A helical minibinder against a Neisseriales GIY-YIG nuclease family protein

A surface made largely of small side chains poses a chemical problem: a partner must bury enough nonpolar area to hold on while accommodating the polar groups nearby. The site on this GIY-YIG nuclease family protein from Neisseriales combined an alanine-rich helical face with a short stretch of strand, two aromatic rings and several charges.

Target sequence: MAQPWFLYVLACQGGGLYTGVTPDVARRWAAHLAGKGARYTRSFPPQQLALVVEFASKGEALSAERAVKAMRAADKRAWLLSCGGQLPAPSMSAKTSVRPLAA

Starting binder sequence: MSEVERIVEEVMEFQKPFLKRLGASPEAEDFIRRELAKIVREFERRGEIEQAAARLAANPKLMVRLVNEYKRRAQ

The 75-residue binder made contact mainly through its first and fourth helices. The first lay against the target's helices around Ala67 and Trp79, and the fourth reached the target's strand at Val53 and Phe55. Each variant was compared with the parent sequence, meaning the best design up to that point. All structures, and all gains, losses and ties, were estimated by computation rather than measured.

All told, the variant with asparagine in place of Ala57 was predicted to bind more weakly. The alanine, in the binder's third helix, had only grazed target Ser82 and Cys83, and the variant could not be placed reliably on the target. So light a contact did not explain the loss, and the parent sequence stood.

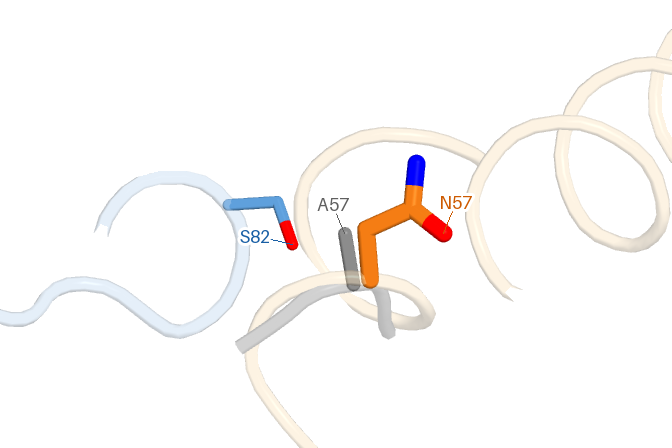
Asparagine (orange) in place of binder Ala57 (gray), with target Ser82 (blue). The close-ups each come from a single predicted structure, whose polar contacts are dashed; some don't hold up in repeat predictions, and the text doesn't count them.

With phenylalanine in place of Pro60, predicted binding was weaker than for the parent sequence. This fourth-helix proline had nestled against target Val53, Trp79 and Cys83, whereas the variant had no dependable binding geometry. A space suited to the compact proline ring probably could not take a projecting aromatic group, and proline stayed.

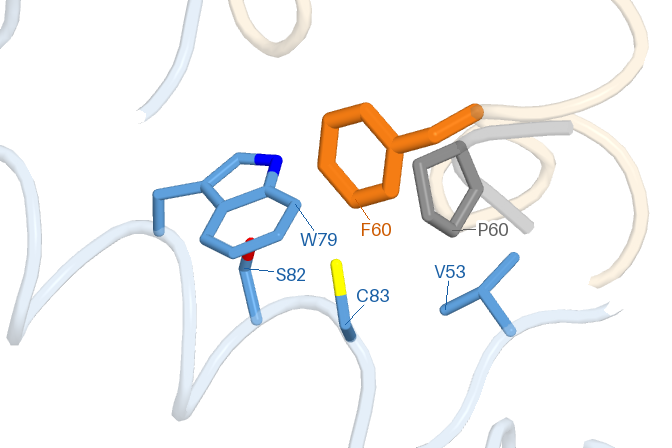
Phenylalanine in place of binder Pro60, with target Val53, Trp79, Ser82 and Cys83.

Under the edit that put alanine in place of Lys61, the modelled interface became much stronger. Both residues packed from the fourth helix against target Phe55, and binder Pro17 now also met target Met71. A methyl group may have supplied the useful nonpolar contact without the cost of confining a long, charged chain. This variant became the parent sequence.

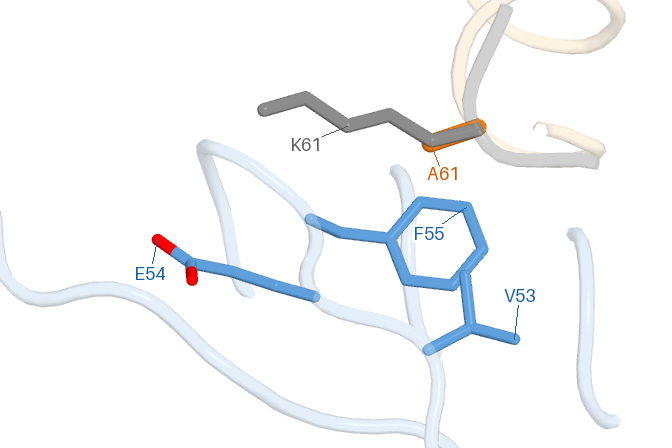
Alanine in place of binder Lys61, with target Val53, Glu54 and Phe55.

The variant with asparagine in place of Val64 was predicted to bind far more weakly, and was set aside. Valine, in the fourth helix, had rested on target Phe55 and Glu60; with asparagine, no convincing complex emerged. The two are similar in size, which suggested that a polar amide was poorly suited to this packing surface.

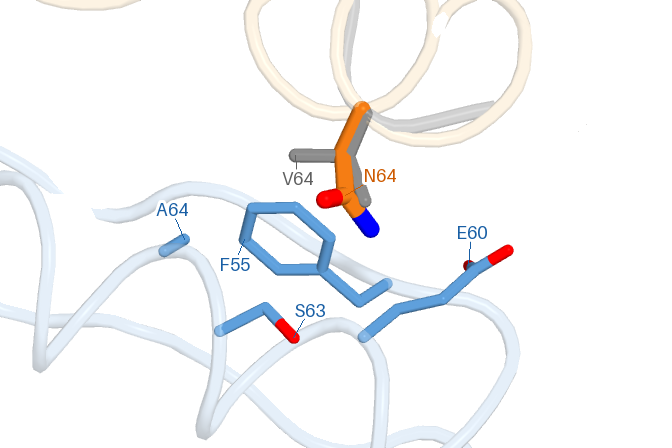
Asparagine in place of binder Val64, overlaid on the parent's pose, with target Phe55, Glu60, Ser63 and Ala64.

With threonine in place of Asn68, computed binding was about the same as for the parent sequence. The asparagine, a turn farther along the fourth helix, had just brushed target Glu60, and threonine made no lasting contact. Neither appeared to contribute much, and the edit was not kept.

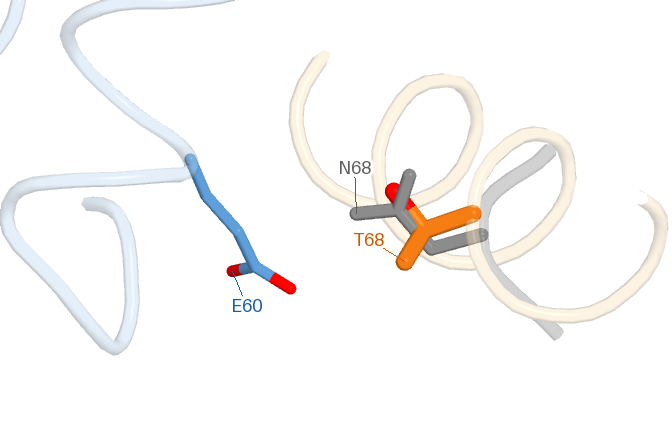
Threonine in place of binder Asn68, with target Glu60.

When threonine stood in place of Arg65, the modelled interface became much weaker. The fourth-helix arginine had made only glancing contact with target Glu60, yet without it the binder's placement was uncertain. The contacts did not account for so large an effect, though longer-range attraction to the glutamate or support for the helix might have mattered. Arginine was retained.

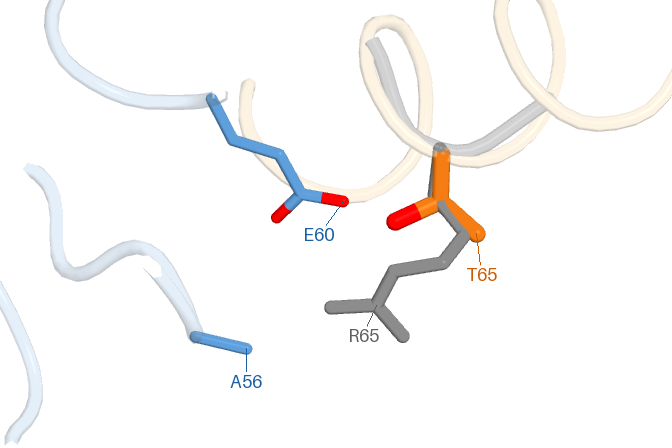
Threonine in place of binder Arg65, overlaid on the parent's pose, with target Ala56 and Glu60.

All told, the variant with tyrosine in place of Phe18 was expected to bind far more weakly. From the first helix, phenylalanine had packed among target Ala64, Ala67, Val68 and Trp79, while tyrosine gave no trustworthy arrangement. Its added hydroxyl presumably found neither room nor a hydrogen-bond partner in this nonpolar patch, and the edit was dropped.

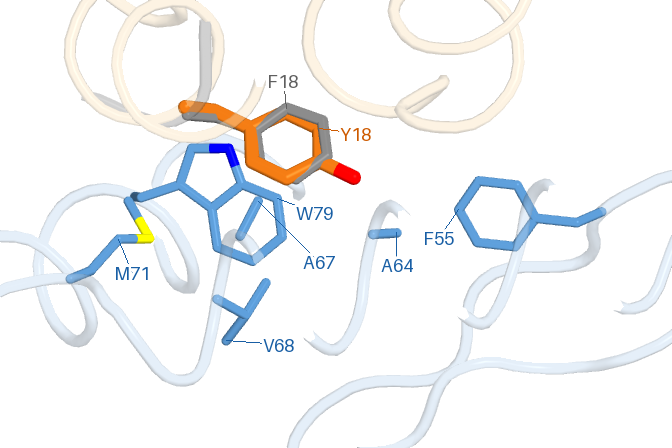
Tyrosine in place of binder Phe18, overlaid on the parent's pose, with target Phe55, Ala64, Ala67, Val68, Met71 and Trp79.

With asparagine in place of Ala57, now alongside binder Ala61, predicted binding was stronger than for the parent sequence. Asparagine skimmed target Ser82 and Cys83 as alanine had, while binder Pro17 lost its contact with target Met71 and binder Ala58 its contact with target Cys83. These changes did not explain the gain. The same edit had been unfavorable with lysine at binder position 61, so its effect seemed to depend on that nearby residue. Asn57 was carried forward.

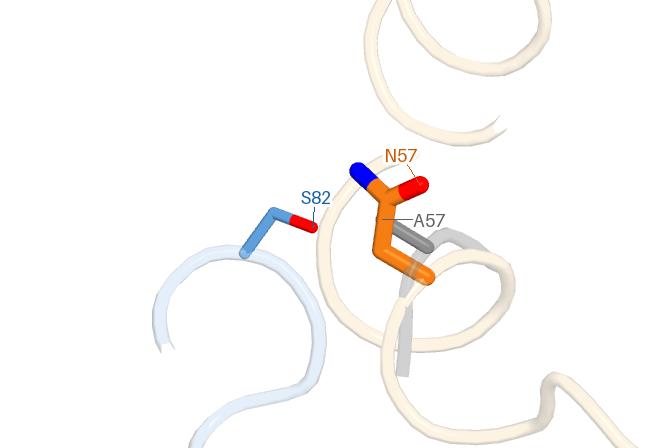
Asparagine in place of binder Ala57, with target Ser82.

Under the edit that put glycine in place of Arg21, the modelled interface became neither stronger nor weaker. The first-helix arginine had lain across target Ala67, Ala70 and Met71 and hydrogen-bonded to the Ala70 backbone; glycine scarcely reached Ala67. Neighboring residues may have compensated, since binder Pro17 and Phe18 gained contact with target Met71, and binder Leu22 with target Ser63. The parent sequence kept its arginine.

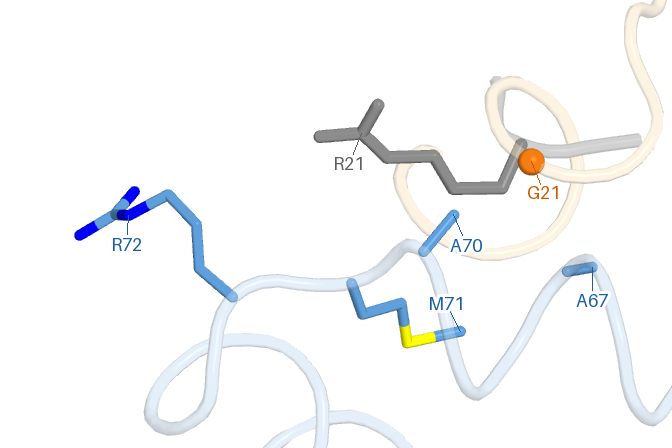
Glycine in place of binder Arg21, with target Ala67, Ala70, Met71 and Arg72.

The variant with tyrosine in place of Arg65 was predicted to bind far more weakly, and was not adopted. Arginine's marginal contact with target Glu60 again offered little explanation, and the variant had no well-defined position. Since a small and a large neutral residue had both fared badly, lost charge or helix stability seemed a likelier cause than size.

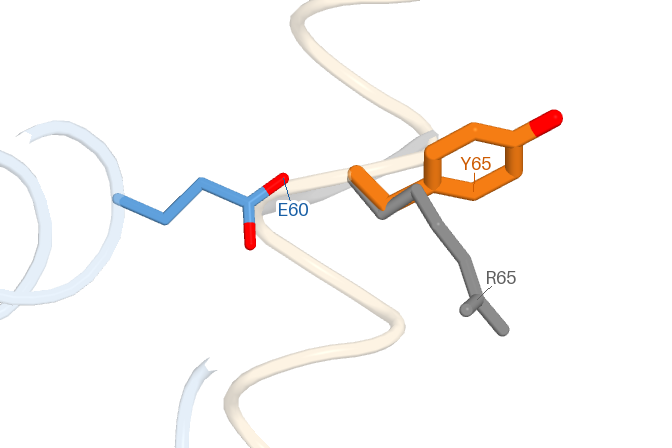
Tyrosine in place of binder Arg65, overlaid on the parent's pose, with target Glu60.

With arginine in place of Pro17, computed binding was much weaker than for the parent sequence. The first-helix proline had packed against target Asp75. Arginine kept that contact and added a salt bridge, but binder Arg21 lost its contact with target Met71. An ion pair competing with water may have been worth less than the local backbone shape imposed by proline, which remained.

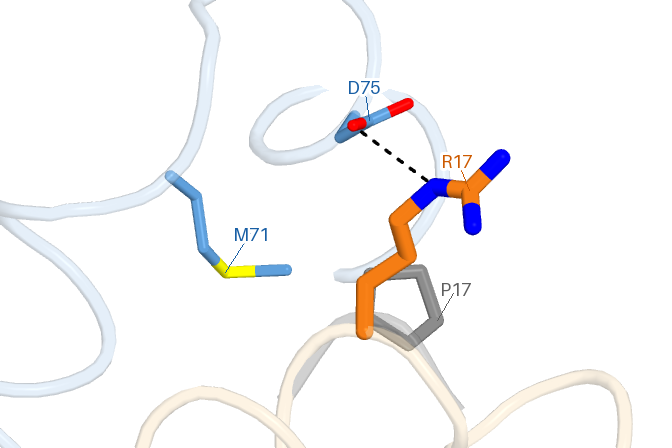
Arginine in place of binder Pro17, with target Met71 and Asp75.

When phenylalanine stood in place of Leu22, the modelled interface became far weaker. Leucine had reached from the first helix to target Ala67, and the variant yielded no reliable complex. The larger, rigid ring perhaps prevented close approach to the target helix, and the edit was discarded.

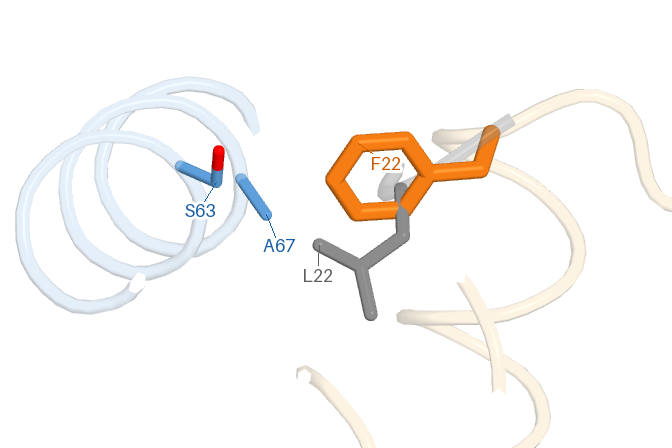
Phenylalanine in place of binder Leu22, overlaid on the parent's pose, with target Ser63 and Ala67.

All told, the variant with isoleucine in place of Leu22 was predicted to bind much more weakly. Packing against target Ala67 dwindled to a light touch, and binder Arg21 no longer rested on target Met71. Isoleucine matches leucine in size but branches nearer the backbone, so shape appeared to matter as well as nonpolar character. Leucine stayed.

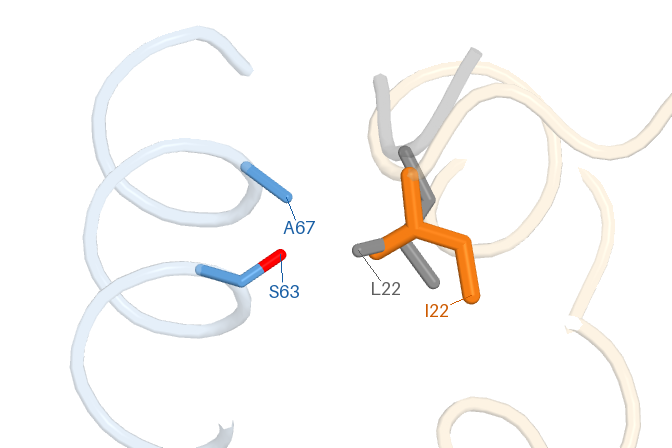
Isoleucine in place of binder Leu22, with target Ser63 and Ala67.

With leucine in place of Phe18, predicted binding fell far below that of the parent sequence, which was retained. The ring had spanned target Ala64, Ala67, Val68 and Trp79, but leucine left the binding geometry in doubt. Although nonpolar, it probably lacked the reach and flat face to cover this patch.

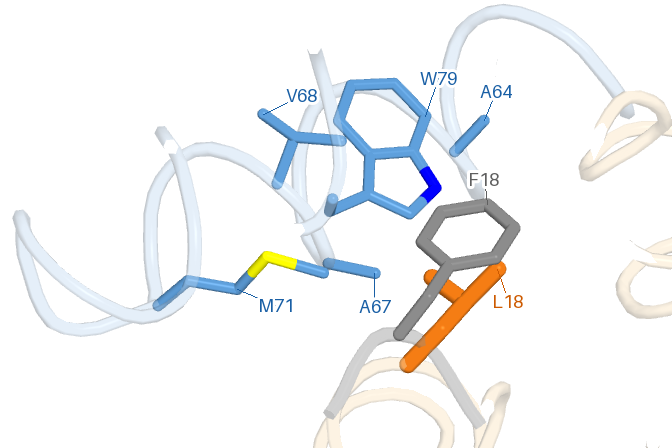
Leucine in place of binder Phe18, with target Ala64, Ala67, Val68, Met71 and Trp79.

Under the edit that put serine in place of Phe18, the modelled interface became much weaker. No credible arrangement replaced the ring's packing between target Ala67 and Trp79. A small polar side chain would presumably have left that hydrophobic surface uncovered, and phenylalanine was kept.

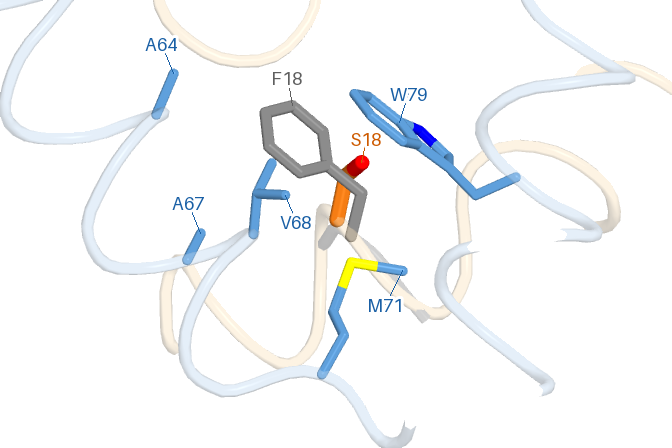
Serine in place of binder Phe18, overlaid on the parent's pose, with target Ala64, Ala67, Val68, Met71 and Trp79.

The variant with tyrosine in place of Val64 was expected to bind far more weakly, and was set aside. Valine had fitted against target Phe55 and Glu60, whereas the tyrosine variant could not be positioned with confidence. Together with the asparagine result, this suggested a space suited to a side chain both compact and nonpolar.

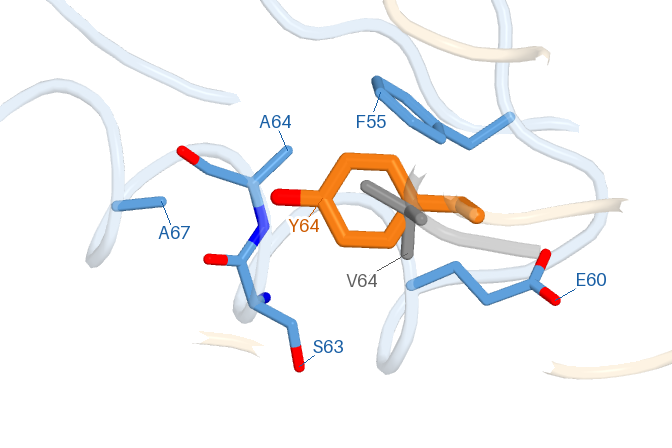
Tyrosine in place of binder Val64, with target Phe55, Glu60, Ser63, Ala64 and Ala67.

With alanine in place of Phe14, predicted binding was stronger than for the parent sequence. This first-helix ring had leaned on target Ser82. Alanine only brushed target Trp79 and Ser82, but binder Phe18 gained contact with target Met71. Removing bulk opposite a small polar residue may have let the neighboring ring settle more fully. The edit was kept.

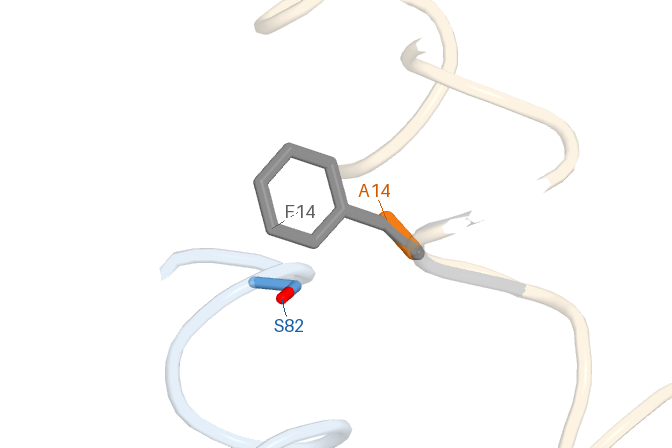
Alanine in place of binder Phe14, with target Ser82.

The best design overall thus carried Ala14, Asn57 and Ala61. It was predicted to bind far more strongly than the starting binder, and its interface was modelled with confidence.

Final binder sequence: MSEVERIVEEVMEAQKPFLKRLGASPEAEDFIRRELAKIVREFERRGEIEQAAARLNANPALMVRLVNEYKRRAQ

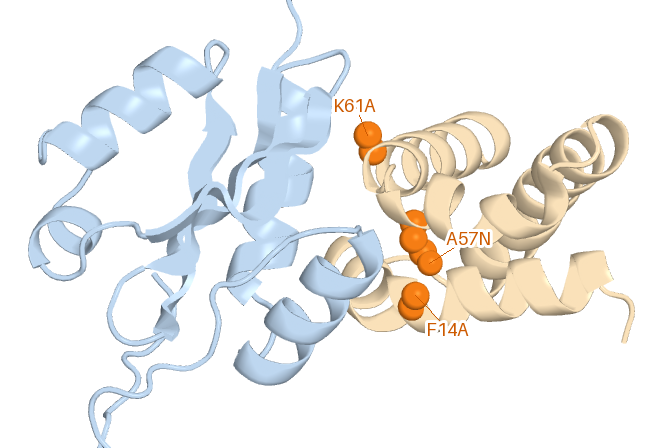
The whole final complex, with the target pale blue, the binder pale orange and the side chains that differ from the start as orange spheres.

The predictions favored closely fitted nonpolar packing from two binder helices. On the first, they called for phenylalanine at position 18, against target Ala64, Ala67, Val68, Met71 and Trp79, flanked by proline at 17 and leucine at 22. On the fourth, they preferred compact residues: Pro60 against target Val53, Trp79 and Cys83, and binder Ala61 and Val64 against target Phe55. Binder Arg65 was favored despite its slight contact, as were alanine at 14 and, with Ala61 present, asparagine at 57. Binder Gln15 hydrogen-bonded to target Trp79 but was never varied, while binder positions 21 and 68 each tolerated the one replacement tried.

The predictions argued against bulky side chains at binder positions 14 and 60, lysine at 61, polarity or bulk at 64, and neutral replacements at 65. They also disfavored trading Pro17 for a salt bridge, and even seemingly conservative substitutes for Phe18 and Leu22.